A tyrosine on a strand near the N-terminus was the landmark of this site on UPF0235 protein Ping_3043 from Psychromonas ingrahamii: the starting nanobody met both its ring and its backbone. All structures and changes in binding described here were computed, not measured.

Target: MAVDNLQYEGEDLLLRLVLQPKSSRDQFIGLLGDELKIAITAPPVDGKANAHLIKFLSKQFKVAKGAIIIEKGLLSRHKRVRVCAPKKMPEFFNSLNE

Starting nanobody: DVQLVESGGGLVQPGGSLRLSCAASGFTSSNYPMGWFRQAPGKEREFIGAINVVSGLTWYAYSEKGRFTISRDNSKNTLYLQMNSLRPEDTAVYYCAANIDNSFRISSYQYWGQGTLVTVSS

The predicted pose of the binder on its target:
């Protein structure tokens, strides 16, 4: 079965995300279409959710926090995020379609 | 030894379609993204897109979305590039490549085929 596409610009990975806040742990949930659903433990409001998301993605893609840029949706559960020059593919992407 | 062999290139008219194939052999790992690149005369090599051979996840250069489709036949260890609505500016040598570091980075592709020429002209 084919998996939905991601976008790449230069060396950067462009992600469209939807957040599931107040979860028991941080994790990738699924990729449906070009939206990546992510559970985070932080509440859905204020800058804590954004900082938490950046920290999570930084660890997952093995890049500095500065390489994670929220380009749209700072106050929304639906976000456009740029991962600059990601070094590693998170394990989640190896197990899609299981 | 690792080998990548492209085939399926040729002359095609504008608006036409063409499917390229890439046969892969000699890999010791089962998890290696495979991708397509192209190089037009006098230009730098450019990334088209890639596939994760374990999950089937594909990703494409932003500018190439919509006309090109990457797929893989896992049983034959063969990567395909389906090209539709071809234009003269698609004329290039097309390369298959493999990234044994299992990363998204386009600079991490270490193994390359010899290339297959696609010419789009009336």

Numbering is sequential along each chain and follows no antibody scheme. At the start, the backbone of binder Thr58, Tyr60 and Tyr62 paired with the target strand carrying Leu6 and Tyr8. CDR2 also reached target Phe93 through Asn97, while CDR3 lay against target Glu11 and the loop from Pro86 to Met89.

## Round 1

Phe104→Tyr and Ser107→Asp were made together in CDR3. Phe104 had nestled among target Leu6, Tyr8, Leu13, Phe61, Pro86, Met89 and Phe93, while Ser107 only grazed target Glu11. Predicted binding went down relative to the starting design, which remained the current lead. The variant could not be placed reliably, so neither mutation could be singled out.

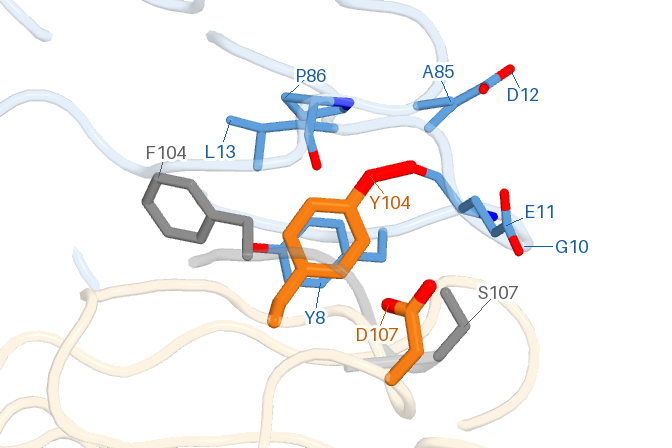
Phe104→Tyr and Ser107→Asp near target Tyr8, Glu11 and Pro86, with old side chains gray, new ones orange and target residues blue. The close-ups each come from a single predicted structure, whose polar contacts are dashed; a bond that most other predictions lack is treated as absent in the text.

## Round 2

Phe104→Trp put a larger ring in the same hydrophobic patch. The change seemed to do nothing for predicted binding and was dropped. Tryptophan picked up target Lys88 and Pro90 but gave up packing against Tyr8 and Phe61, which suggested an even trade.

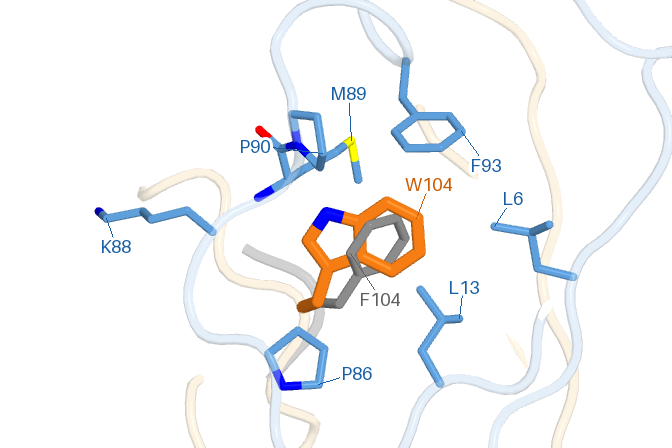
Phe104→Trp among target Leu6, Pro86, Met89 and Phe93.

## Round 3

Thr58→Tyr in CDR2 came with Ile106→Tyr in CDR3. Thr58 had hydrogen-bonded to target Asn5 and paired backbones with Leu6; Ile106 had rested on target Glu11. For predicted binding, the pair was severely detrimental and was discarded. No dependable complex emerged, though crowding by either new ring was a possible cause.

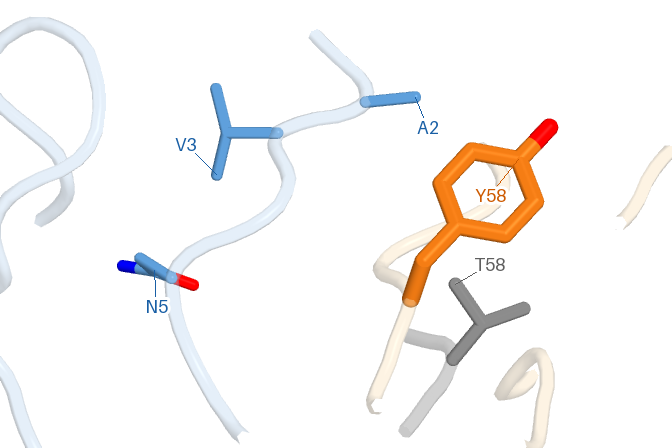
Thr58→Tyr beside target Ala2, Val3 and Asn5.

## Round 4

Trp59→Phe in CDR2 was paired with Ile106→Pro. Trp59 had covered target Leu6, Tyr8 and Met89, and Ile106 had touched target Glu11. Judged against the current lead, the pair conferred improved predicted binding, and both mutations were carried forward.

Phe59 added target Leu13, and Pro106 added target Tyr8. Target Glu11 gained a salt bridge from binder Arg105 and hydrogen bonds from binder Ser107, although Phe104 drew away from target Leu6, Leu13 and Phe93. Proline may have set the loop in a shape suited to the glutamate, but neither mutation was tested alone.

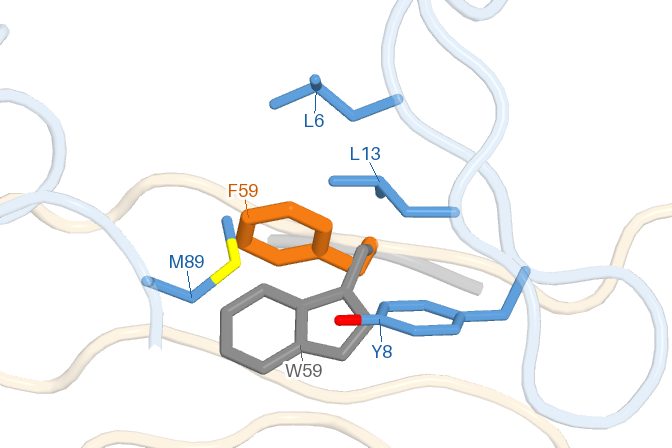
Trp59→Phe against target Leu6, Tyr8, Leu13 and Met89.

## Round 5

Phe104→Trp was tried again, now that Phe104 lay only against target Tyr8 and Met89. The variant showed better predicted binding and became the current lead. Trp104 kept those partners and reached target Phe93, and binder Asn102 gained contacts with target Met89 and Asn94, though binder Phe59 and Tyr60 lost some of theirs. The larger ring probably filled space opened in round 4, which would explain why the same mutation had earlier been neutral.

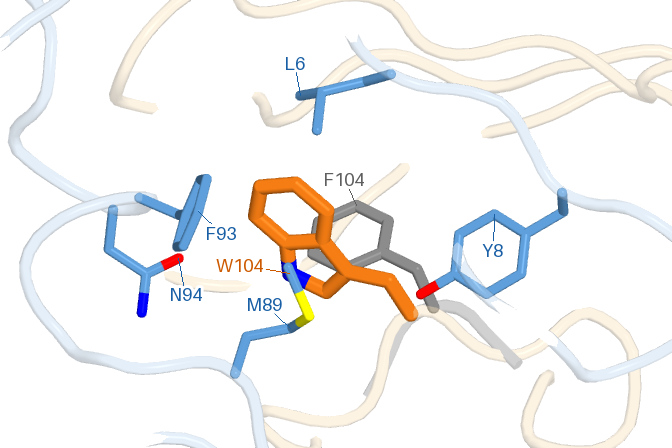
Phe104→Trp beside target Tyr8, Met89 and Phe93.

## Round 6

Val54→Leu lengthened a CDR2 residue that had only brushed target Asn94. Predicted binding stayed about level with the current lead, so valine was kept. Leucine made the same glancing contact, apparently finding nothing more to pack against on this polar edge.

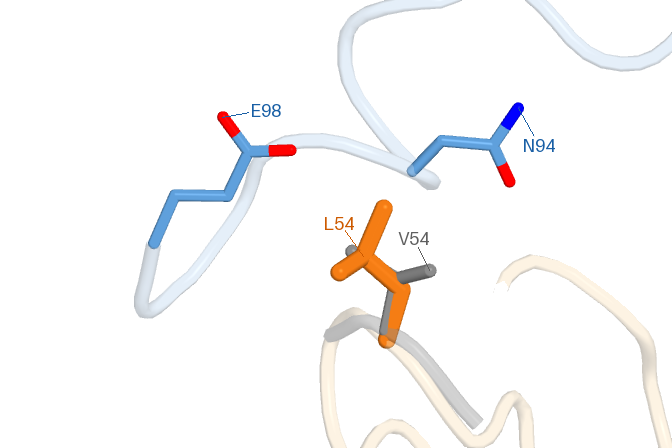
Val54→Leu near target Asn94 and Glu98.

## Round 7

Ser107→Ile replaced a serine that had hydrogen-bonded to target Glu11 through both side chain and backbone. The change seemed to hurt predicted binding badly and was rejected. There was no trustworthy structure to inspect, but isoleucine has no hydroxyl to offer a carboxylate, and its bulk may have displaced the loop.

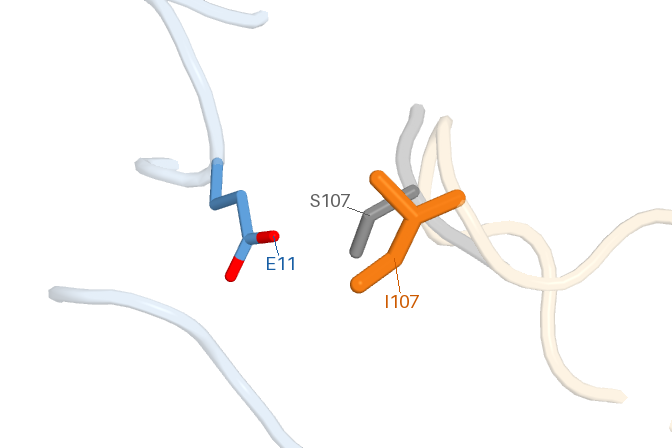
Ser107→Ile next to target Glu11.

## Round 8

Pro106→His altered the CDR3 residue lying against target Tyr8 and Glu11. For binding to the target, it was predicted to be strongly detrimental, and proline stayed. The variant's position on the target was uncertain. The loop may have depended on proline's compact, constrained ring.

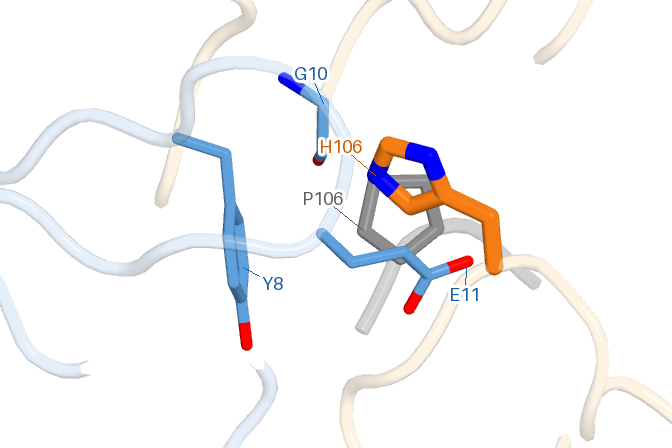
Pro106→His near target Tyr8, Gly10 and Glu11.

## Round 9

Phe59→Leu was combined with Ser103→Thr in CDR3. Phe59 had leaned on target Leu6 and Tyr8, and Ser103 had hydrogen-bonded to the backbone of target Lys87. Against the current lead, the pair conferred greatly diminished predicted binding and was set aside. Leu59 kept the same partners, but Thr103 lost the hydrogen bond and binder Trp104 lost target Phe93. The added methyl may have disturbed CDR3, though the two mutations were not separated.

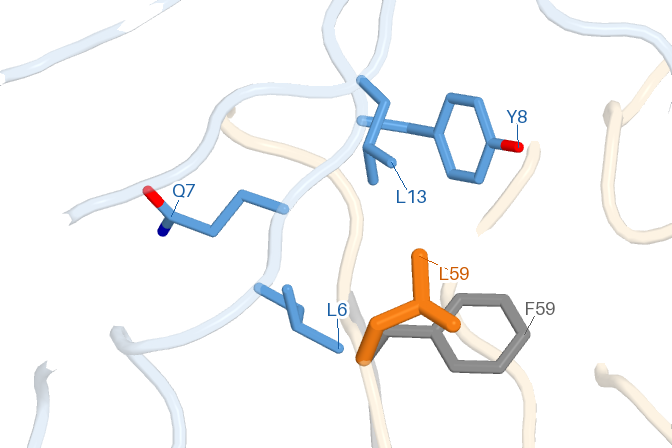
Phe59→Leu against target Leu6, Tyr8 and Leu13.

## Round 10

Ser55→Lys in CDR2 accompanied Asn102→Leu in CDR3. Ser55 had hydrogen-bonded to the target's Phe93 backbone and Asn97, and Asn102 to its Met89 backbone and Asn94. The variant showed far poorer predicted binding and was not kept. No reliable arrangement was found; losing either short, polar side chain could have been responsible.

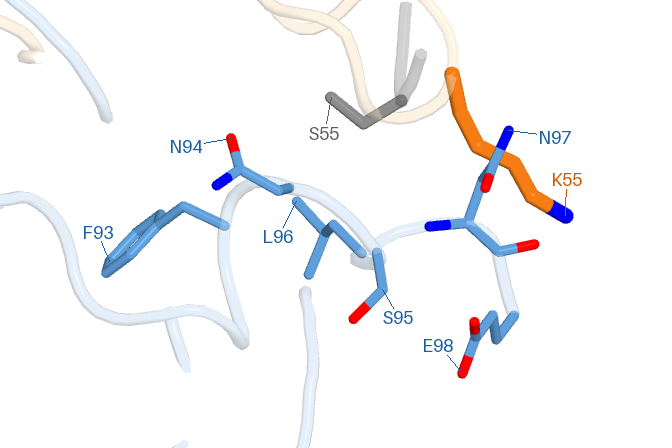
Ser55→Lys, with the variant laid onto the earlier design's pose, near target Phe93, Asn94 and Asn97.

## Round 11

Thr58→Tyr returned alone, with Thr58 now only skimming target Val3 and Leu6. Predicted binding fell far below the current lead, and threonine stayed. As in round 3, the complex could not be modelled with confidence. Even this lightly engaged position seemed to lack room for a large ring, perhaps because it adjoined the paired strands.

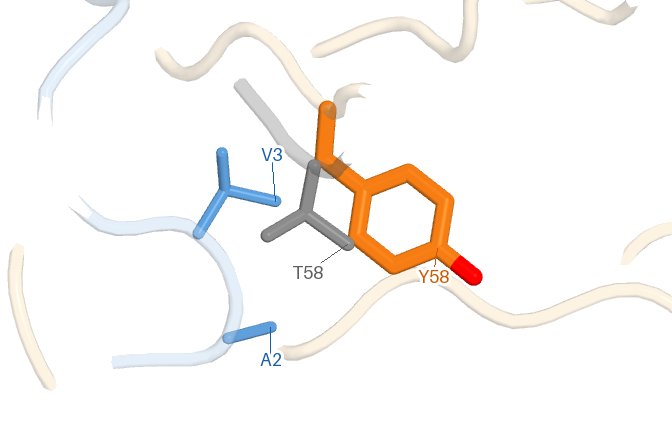
Thr58→Tyr beside target Ala2 and Val3.

## Round 12

Ser55→Asn and Pro106→Arg changed the serine bonded to target Phe93 and Asn97 and the proline against target Tyr8 and Glu11. Together they appeared to hurt predicted binding greatly, and neither was retained. No clear binding geometry emerged. Losing proline might have sufficed, given round 8, so the effect of asparagine remained unknown.

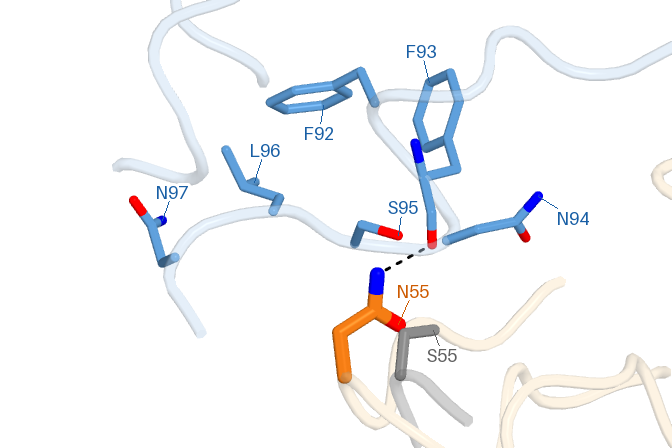
Ser55→Asn near target Phe93, Asn94, Leu96 and Asn97.

## Round 13

Val54→Arg put a long, positive side chain where valine had scarcely reached target Asn94. For predicted binding it was beneficial, and it joined the current lead. Arg54 formed salt bridges with target Glu91 and Glu98 and lay along Asn94 and Ser95. Reach and charge together probably gave it access to acidic partners that valine and leucine could not use.

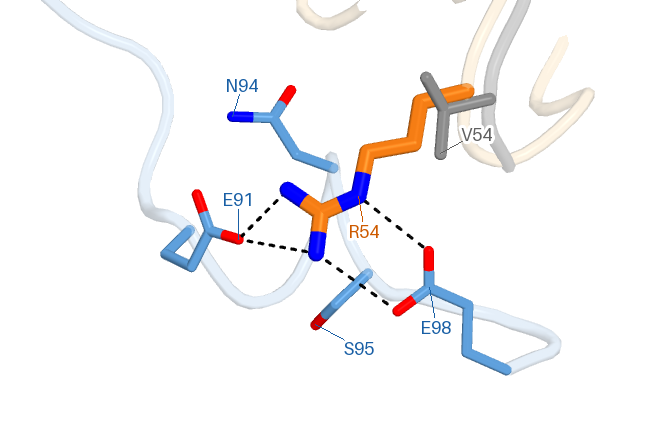
Val54→Arg among target Glu91, Asn94, Ser95 and Glu98.

## Round 14

Arg105→Phe replaced a CDR3 residue that had rested on target Ala85 and Pro86. Compared with the current lead, it conferred much weaker predicted binding and was dropped. Phe105 touched target Tyr8 and Pro86 through Met89, but binder Trp104 lost its contact with that tyrosine. The new ring may have competed with its neighbour, so touching more of the target brought no benefit.

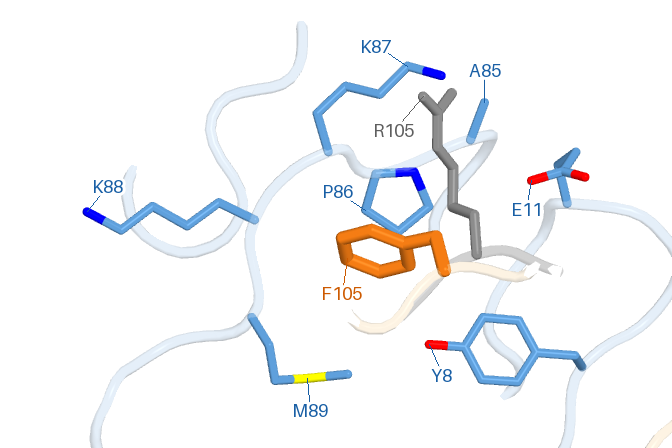
Arg105→Phe beside target Tyr8, Ala85, Pro86 and Met89.

## Round 15

Arg54→Lys came with Ser107→Pro. Arg54 had bridged target Glu91 and Glu98, and Ser107 had held target Glu11. The variant showed much poorer predicted binding and was discarded, with no credible structure. Lysine kept the charge, whereas proline lacks both the hydroxyl and the backbone NH, making it the likelier, though unproven, cause.

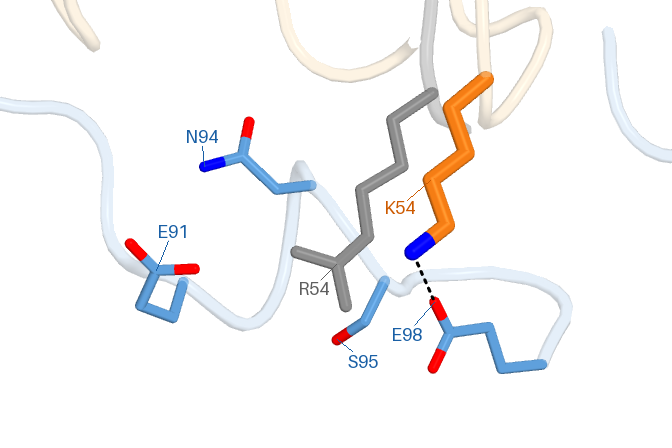
Arg54→Lys near target Glu91 and Glu98.

## Round 16

Phe59→Pro removed the aromatic ring lying on target Leu6 and Tyr8. Predicted binding was about flat against the current lead, which kept phenylalanine. Proline touched the same residues, suggesting that modest nonpolar contact sufficed here and that losing the aromatic ring did not by itself explain round 9.

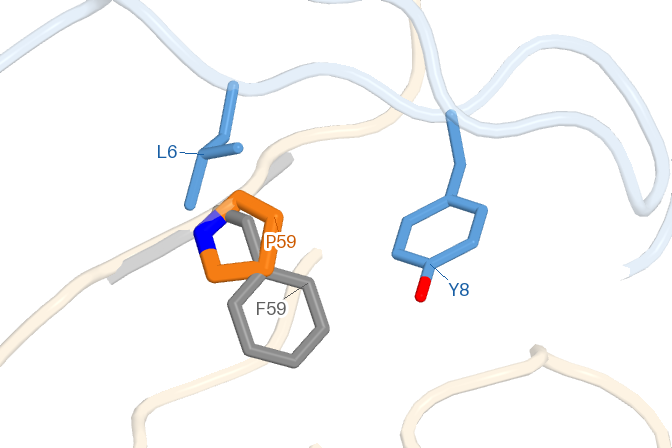
Phe59→Pro against target Leu6 and Tyr8.

## Round 17

Asn52→Ala trimmed a CDR2 side chain that had hydrogen-bonded to target Asn94. The change seemed to hurt predicted binding, and asparagine stayed. Ala52 only grazed target Phe93. Binder Val53 and Ser55 made new contacts with target Asn94, but binder Asn31 left it, and Ser55 lost its bond to target Asn97. The amide had probably helped to position CDR2.

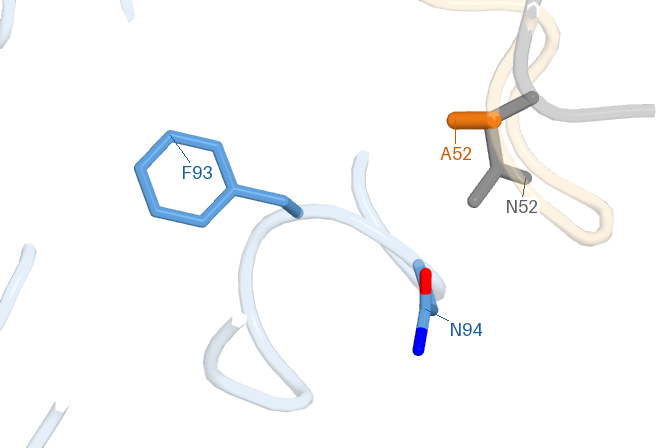
Asn52→Ala near target Phe93 and Asn94.

## The resulting design

The best design came from round 13 and carried Val54→Arg, Trp59→Phe, Phe104→Trp and Ile106→Pro. It was predicted to bind far better than the start, with moderate confidence in the modelled interface.

Final nanobody: DVQLVESGGGLVQPGGSLRLSCAASGFTSSNYPMGWFRQAPGKEREFIGAINVRSGLTFYAYSEKGRFTISRDNSKNTLYLQMNSLRPEDTAVYYCAANIDNSWRPSSYQYWGQGTLVTVSS

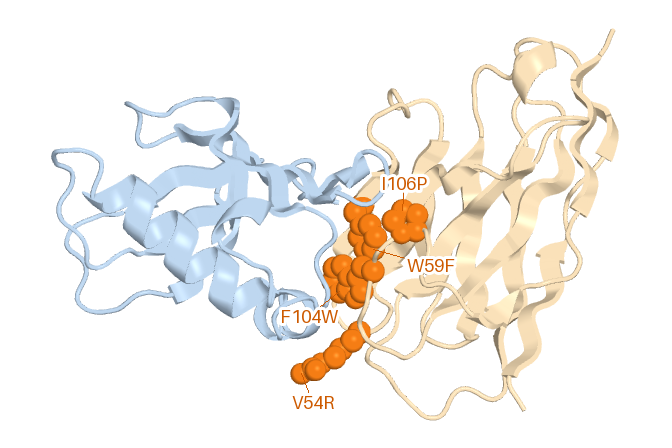
The whole final complex, with the target pale blue, the binder pale orange and side chains that differ from the start as orange spheres.

## What this target wants

The predictions favored a hydrophobic centre with polar anchors on either side. Binder Tyr60 and Tyr62 paired backbones with target Tyr8, while binder Leu57, Phe59 and Trp104 together covered target Leu6, Tyr8, Met89 and Phe93. Position 59 tolerated proline, and tryptophan at 104 helped only after the round 4 mutations.

On one side, the predictions favored Pro106 and a small hydrogen-bond donor, Ser107, facing target Glu11. On the other, they favored a long, positive Arg54 between target Glu91 and Glu98, and the Asn52 amide at target Asn94. The short, polar binder residues Ser55, Asn102 and Ser103 also seemed worth keeping, although each was changed only alongside another mutation.

The single changes to avoid, as modelled, were tyrosine at binder position 58, phenylalanine at 105, histidine at 106, isoleucine at 107 and alanine at 52. Added bulk tended to pay only where it reached a suitable partner without dislodging these anchors.